# Reading a nanobody interface with an ABM domain protein

The target is an ABM domain-containing protein from Actinomycetes.

Target sequence: MSDIRSQSSAPAEHALAEGMPVPPSGALFVQIKLQARPGRTEAAEQAIEKIITPTRANPDCLEFRVLRYRDDPRAFTLLEHWTSMKATDAHGESDYMADYLATREDNFEVLSVDFIHELQPPIPAP

Starting binder, a 126-residue nanobody: DVQLVESGGGLVQAGGSLRLSCAASGFIFSRYSMYWGRQAPGKGREWVSGISLTGKRTAYASSVKGRFTISRDNAKNTLYLQMNNLKPEDTALYYCVKAPNIGGIILREPSDLDYWGQGTQVTVSS

Predicted starting complex, target first:
Amino acid sequence: MSDIRSQSSAPAEHALAEGMPVPPSGALFVQIKLQARPGRTEAAEQAIEKIITPTRANPDCLEFRVLRYRDDPRAFTLLEHWTSMKATDAHGESDYMADYLATREDNFEVLSVDFIHELQPPIPAP
Amino acid sequence: DVQLVESGGGLVQAGGSLRLSCAASGFIFSRYSMYWGRQAPGKGREWVSGISLTGKRTAYASSVKGRFTISRDNAKNTLYLQMNNLKPEDTALYYCVKAPNIGGIILREPSDLDYWGQGTQVTVSS
Repeated sequence: MSDIRSQSSAPAEHALAEGMPVPPSGALFVQIKLQARPGRTEAAEQAIEKIITPTRANPDCLEFRVLRYRDDPRAFTLLEHWTSMKATDAHGESDYMADYLATREDNFEVLSVDFIHELQPPIPAP
Repeated sequence: DVQLVESGGGLVQAGGSLRLSCAASGFIFSRYSMYWGRQAPGKGREWVSGISLTGKRTAYASSVKGRFTISRDNAKNTLYLQMNNLKPEDTALYYCVKAPNIGGIILREPSDLDYWGQGTQVTVSS
């Protein structure tokens, strides 16, 4: 008998007063831009590829996409969508992340980390 | 339970040195970037210095660069701040801070997603 849905009664959690769509409270959407260090492109690609399937299997992972730039074969962007910040901490502590996190600094330069919102279409009238 | 216990603060004359320590528990310490923050009387919280999960990369606020050295010992779950050539404006309550796990990246400003310890007082007399 789960009571999680009973928390959604607050009007502010549903939508902003401006009428624009807003993601649910507590959800986290992150864009991370990485660039493989010189001479590390193959190792970096292999390391990040290994975490895709287990990350997507996490029930708190709403989206996890690893994208390559057409104009720079060393550049990657990660689009991540999690149910909460606690979910990303649990993900970072998981066994499948251990090797990636231990080698990320040797394999990648971090170009940016952006906490972002997904725009939603307007809510239709009933 | 996340616990961060700072120690090593005290009263010191200008030009002196102190070494702060932070004992961490309740999370896998080696999976997180960590930082030191501080709060002077009547001021907001200030980011001072951060360190990556492996310890290979560090960052410093311009006001402390060249005088402070952050380090960590992942085998002992301990974060350190060596403070040299202390100045009266360094007087503050110093906090050990666990940032959320966003790929082990060093964040350079306080956020509401951080977990802060209880703090250790550093007082620098002229």

The starting site combines a helical surface, carrying the target's acidic D89, E93, E105 and D106, with hydrophobic strand residues such as its V110, V113 and F115. All structures and binding outcomes here are computer predictions, not laboratory measurements.

Numbering is sequential along each chain, not by an antibody scheme. Each round makes substitutions in the running best, initially the starting binder.

## Along the acidic helices

Round 1. In CDR2, S52 hydrogen-bonds to target E105 and K56 forms a salt bridge with target D106. What do S52Y and K56P do together?

Result: The pair is predicted to be deleterious. Y52 rests against target E105 without the hydrogen bond, and P56 loses the salt bridge. Lost polar pairing may be the cause, but neither substitution is isolated.

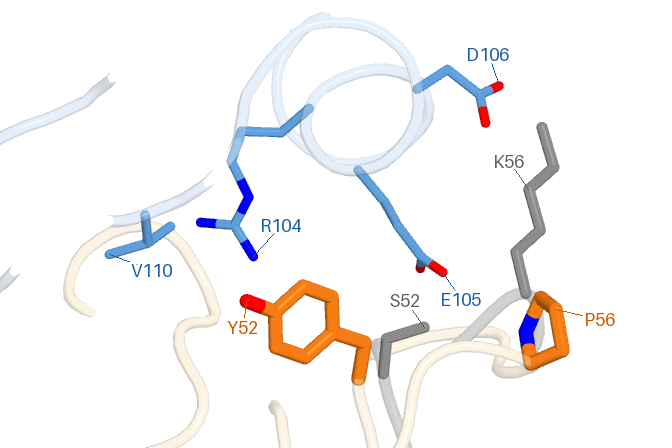
S52Y and K56P near target E105 and D106, with old side chains gray, new ones orange and target residues blue. In every panel, a dashed line is a polar contact in that particular model; the text follows the consensus of the predictions, so the two can differ.

Round 2. I28 in CDR1 lies against target E93 and bonds to it through its backbone, while the backbone of N101 in CDR3 bonds to target D89. How do I28N and N101K fare?

Result: The calculation strongly disfavors them. N28 only grazes target E93, while K101 keeps the backbone bond and meets target G92. Either substitution could be responsible.

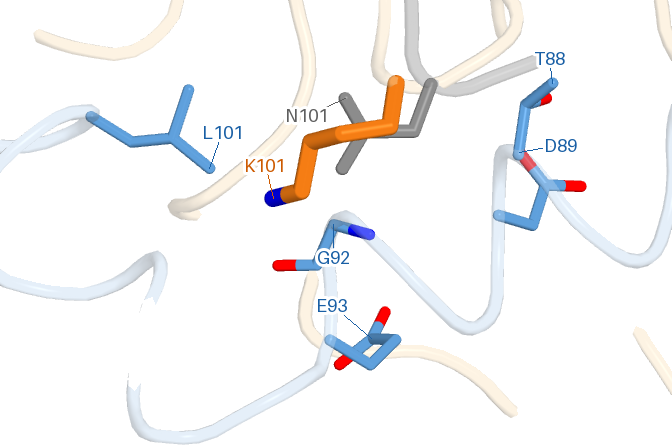
N101K beside target T88, D89 and G92.

Round 3. Y32 in CDR1 sits against target D89 and E93, hydrogen-bonding to the latter. What follows from Y32A?

Result: It is predicted to be neutral. Alanine makes no lasting contact, but the binder shifts, bringing its N101 against target D89 and its P100 against target F115, which may compensate.

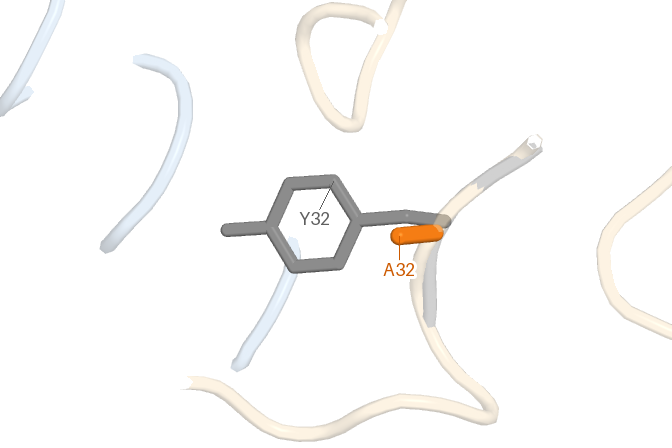
Y32A, with the old binder laid onto the new pose and no target residue close enough to draw.

Round 4. K56 is salt-bridged to target D106. What is the effect of K56Q?

Result: Predicted binding is essentially unchanged. Glutamine hydrogen-bonds to the same aspartate, suggesting that an uncharged polar partner suffices. The starting binder remains the running best.

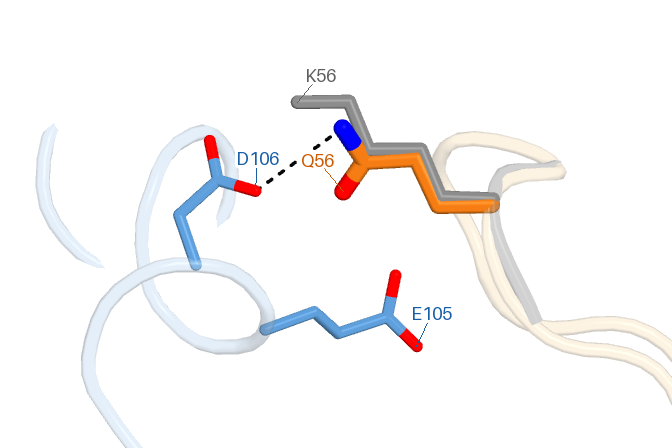
K56Q near target E105 and D106, with the old binder laid onto the new pose.

## CDR3 and neighboring CDR1

Round 5. I105 in CDR3 contacts the target's strand residues V110 and V113. How does I105L compare?

Result: The modelled interface improves, and I105L joins the running best. Leucine only brushes those valines in this model, but the binder's I102 now reaches target V30. Moving the side-chain branch away from the backbone may let the loop settle better.

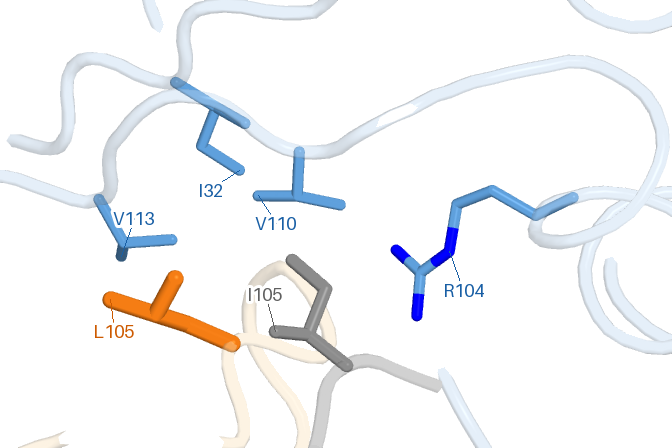
I105L among target I32, R104, V110 and V113.

Round 6. Y32 still rests on target D89 and E93. What happens with Y32K?

Result: The binder is predicted to bind much more weakly. Lysine forms a salt bridge with target D89, but the contact with target E93 goes, as does that of binder I102 with target V30. Since alanine was tolerated, the lysine itself is the likelier problem, perhaps competing with binder K98, which already pairs with that aspartate.

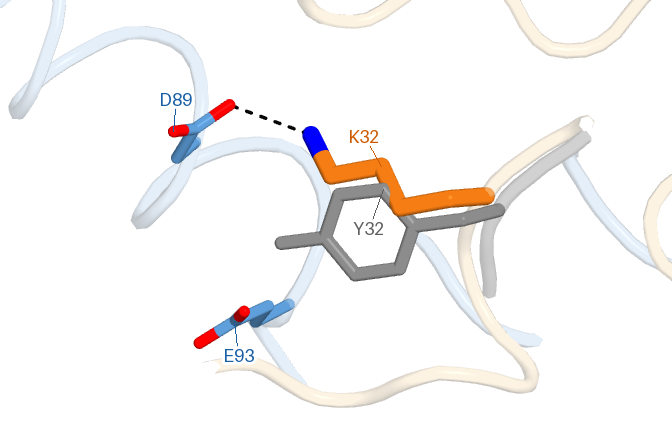
Y32K beside target D89 and E93.

Round 7. D112 in CDR3 has no consistent contact with the target. What does D112F do?

Result: It is predicted to be beneficial and is carried forward. The ring lies against the target's V22, P23, P24 and F115, and the binder's framework W116 reaches target M20. This proline-rich, nonpolar patch probably suits an aromatic ring better than a carboxylate that prefers water.

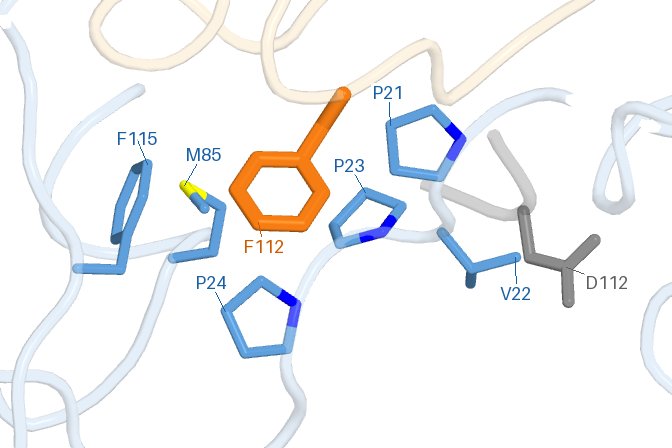
D112F against target V22, P23, P24 and F115, with the old binder laid onto the new pose.

Round 8. N101 bonds to target D89 through its backbone. How does N101R fare?

Result: The modelled interface deteriorates sharply. Arginine gains a salt bridge with target E80 and a hydrogen bond to target T88, but the backbone bond goes, and binder I102 and L105 lose contact with target V30 and I32, respectively. Reaching the glutamate may pull CDR3 off its hydrophobic seat.

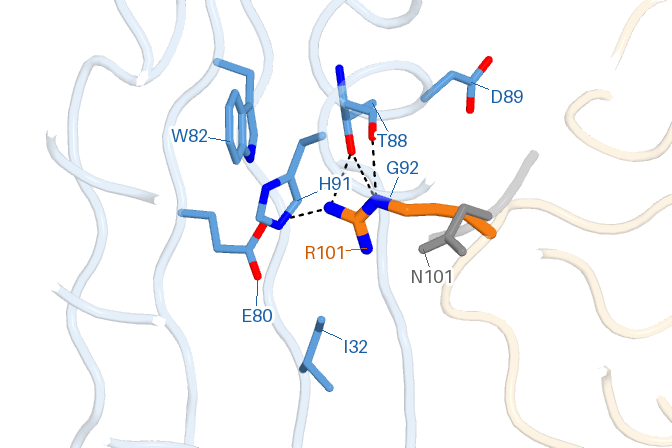
N101R among target E80, T88 and D89.

## CDR1 and CDR2 on the helical surface

Round 9. I28 touches target E93 and bonds to it through its backbone. What comes of I28R?

Result: The calculation has no clear preference. Arginine keeps those contacts and adds a salt bridge with target D95, possibly too exposed to water to gain much.

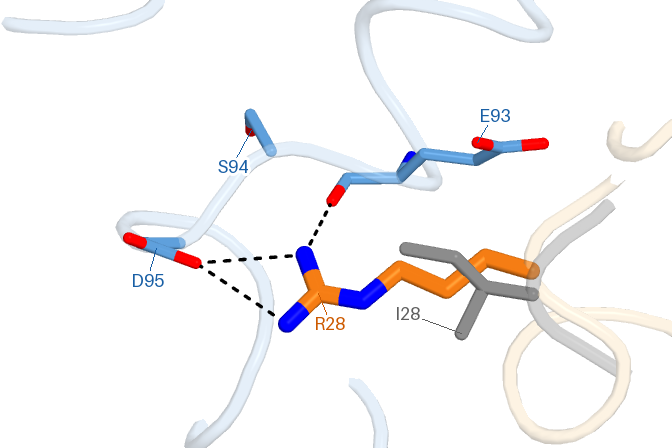
I28R near target E93, S94 and D95.

Round 10. L53 in CDR2 leans on target L101. How does L53Y compare?

Result: It is predicted to be neutral. Tyrosine hydrogen-bonds to the backbone of target L101 and spreads onto target R104 and E105. These gains may merely offset the cost of fitting a larger ring.

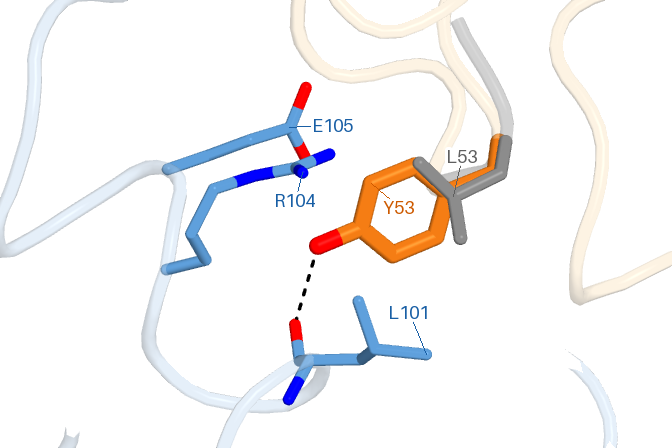
L53Y beside target L101, R104 and E105.

Round 11. R57 in CDR2 lies against target E105, close to the like-charged target R37. What is the effect of R57N?

Result: Weaker binding is predicted. Asparagine removes the like-charge pairing and hydrogen-bonds to target E105, but binder I102 loses target V30 and I32. The long arginine may help hold a pose that seats CDR3.

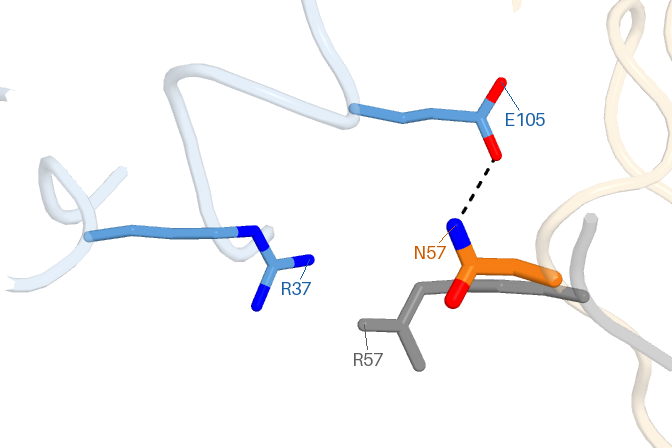
R57N near target R37 and E105.

Round 12. L53 remains against target L101. What happens with L53F?

Result: The substitution is strongly disfavored by the calculation. Phenylalanine still touches target L101, but binder W116 loses target M20. Compared with tyrosine, it may pay for its bulk without a hydroxyl to compensate, though the contacts hardly explain so large a drop.

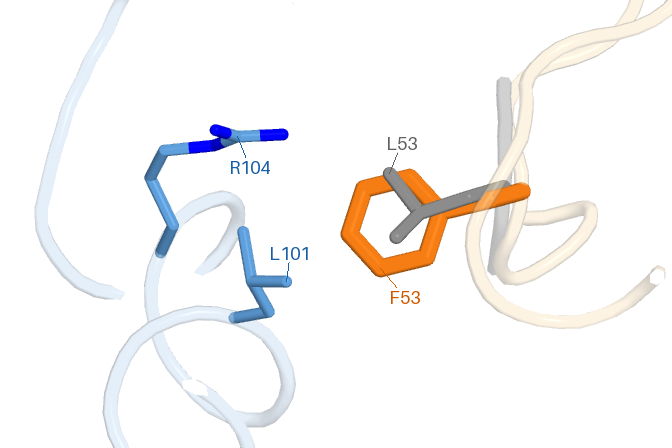
L53F beside target L101 and R104.

## The length of CDR3

Round 13. P110 in CDR3 makes no persistent target contact. What does P110M do?

Result: It is predicted to be highly deleterious. Methionine finds no steady partner either, while binder I102 and I106 lose target V30 and S112, respectively. Proline's restricted backbone probably helps shape the loop.

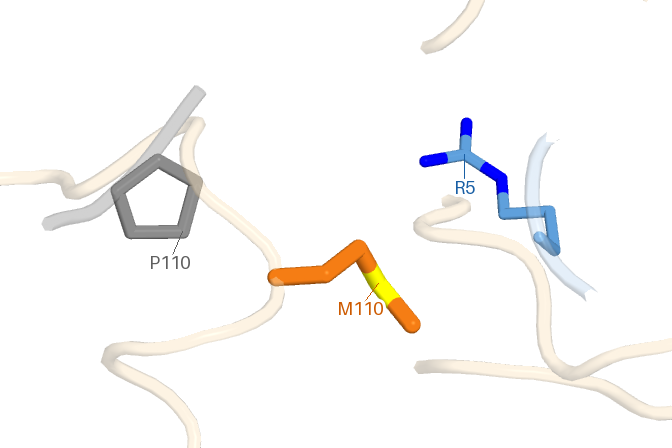
P110M near target R5, with the old binder laid onto the new pose.

Round 14. S111 just grazes target P21 and F115. How does S111G fare?

Result: The modelled interface is about as good as before. Glycine still brushes target P21, and the serine side chain appears to contribute little.

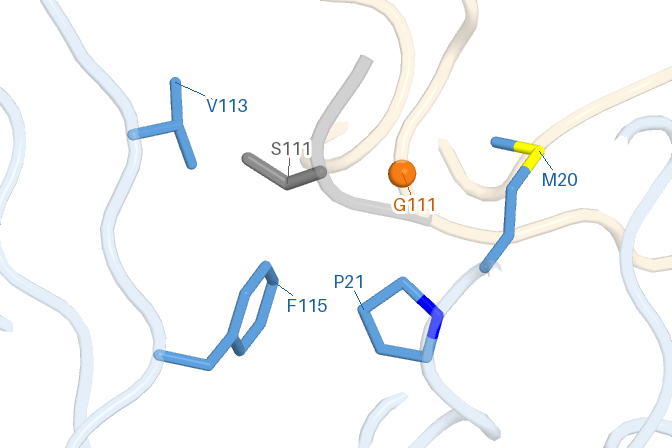
S111G near target M20, P21 and F115.

Round 15. In the running best, L105 now nestles against target I32, R104, V110 and V113. What follows from L105V?

Result: The binder is predicted to bind more weakly. Valine keeps the target's two valines but loses its I32 and R104. Shorter than leucine and branched near the backbone like isoleucine, it probably fills this space less well.

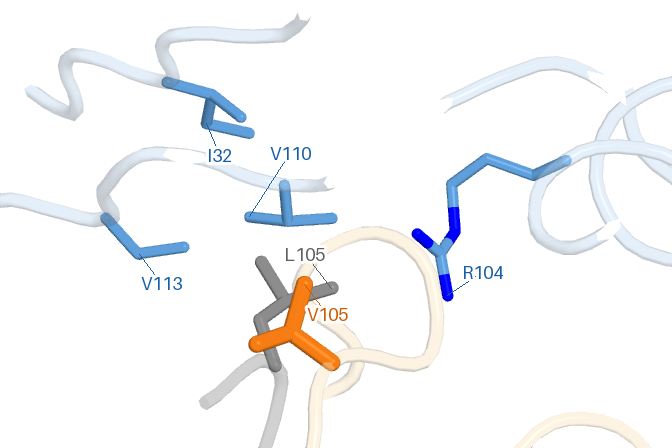
L105V among target I32, R104, V110 and V113.

Round 16. Y32 contacts target D89 and E93, while F112 covers target V22, P23, P24 and F115. What do Y32W and F112L do together?

Result: A large deterioration is predicted. W32 keeps a hydrogen bond to target E93, but L112 leaves the patch and only skims target M20. Binder N101 also loses its bond to target D89. The vacated patch is a plausible cause, though tryptophan's bulk could contribute.

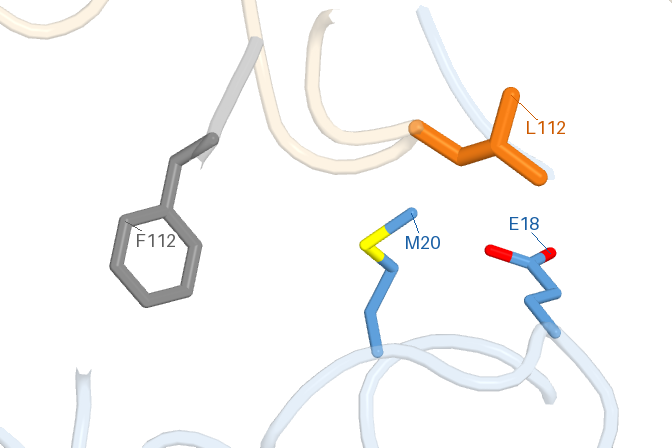
F112L near target E18 and M20, with the old binder laid onto the new pose.

Round 17. N101 has its backbone bond to target D89, while D114 touches target P23 and sits near that same negatively charged D89. How do N101Y and D114G fare?

Result: The calculation favors the pair, and both are kept. Y101 retains the backbone bond, lies against target T88, D89, H91, G92 and L101, and hydrogen-bonds to target R104. G114 removes the like-charge pairing. Better packing and reduced repulsion may both help, but their shares cannot be separated.

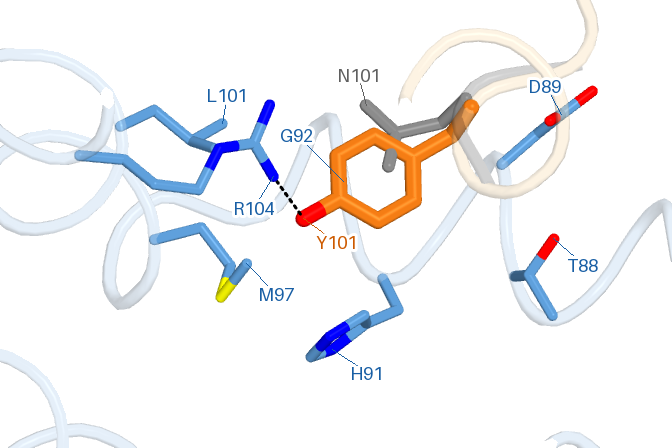
N101Y among target T88, D89, H91, G92, L101 and R104.

## What the target wants from a binder

The best design overall carries N101Y, I105L, D112F and D114G, all in CDR3. It is predicted to bind far more tightly than the starting binder, with a confidently modelled interface.

Final sequence: DVQLVESGGGLVQAGGSLRLSCAASGFIFSRYSMYWGRQAPGKGREWVSGISLTGKRTAYASSVKGRFTISRDNAKNTLYLQMNNLKPEDTALYYCVKAPYIGGLILREPSFLGYWGQGTQVTVSS

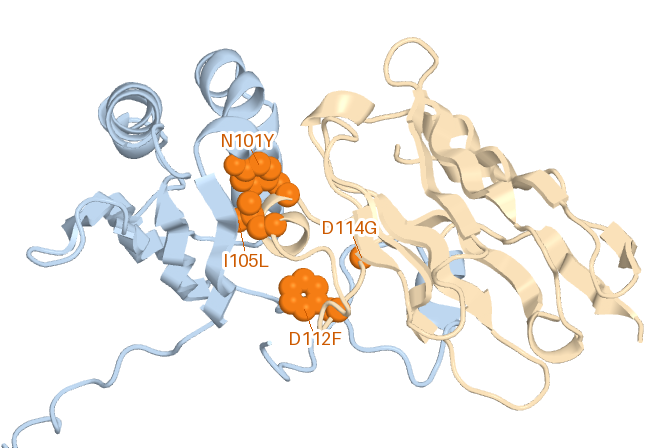
The final complex, with the target pale blue, the binder pale orange and side chains that differ from the start as orange spheres.

The predictions favor a hydrophobic CDR3. Binder I102 sits against target V30, I32, M85 and F115, leucine suits position 105 better than isoleucine or valine, and phenylalanine at 112 covers the target's proline-rich loop. Proline at binder position 110 appears to support this arrangement. Tyrosine at 101 and glycine at 114 are favored as a pair.

On the acidic helices, the best model keeps polar partners: binder R31 and Y32 at target E93, binder K98 at target D89, and binder S52 and T54 at target E105. Arginine is preferred to asparagine at binder position 57, while positions 28, 56 and 111 each tolerate the single substitution tried.

The calculations argue against lysine at binder position 32, arginine at 101 and phenylalanine at 53. No added salt bridge improves predicted binding here, and the predictions favor preserving CDR3's hydrophobic packing over reaching for another charge pair.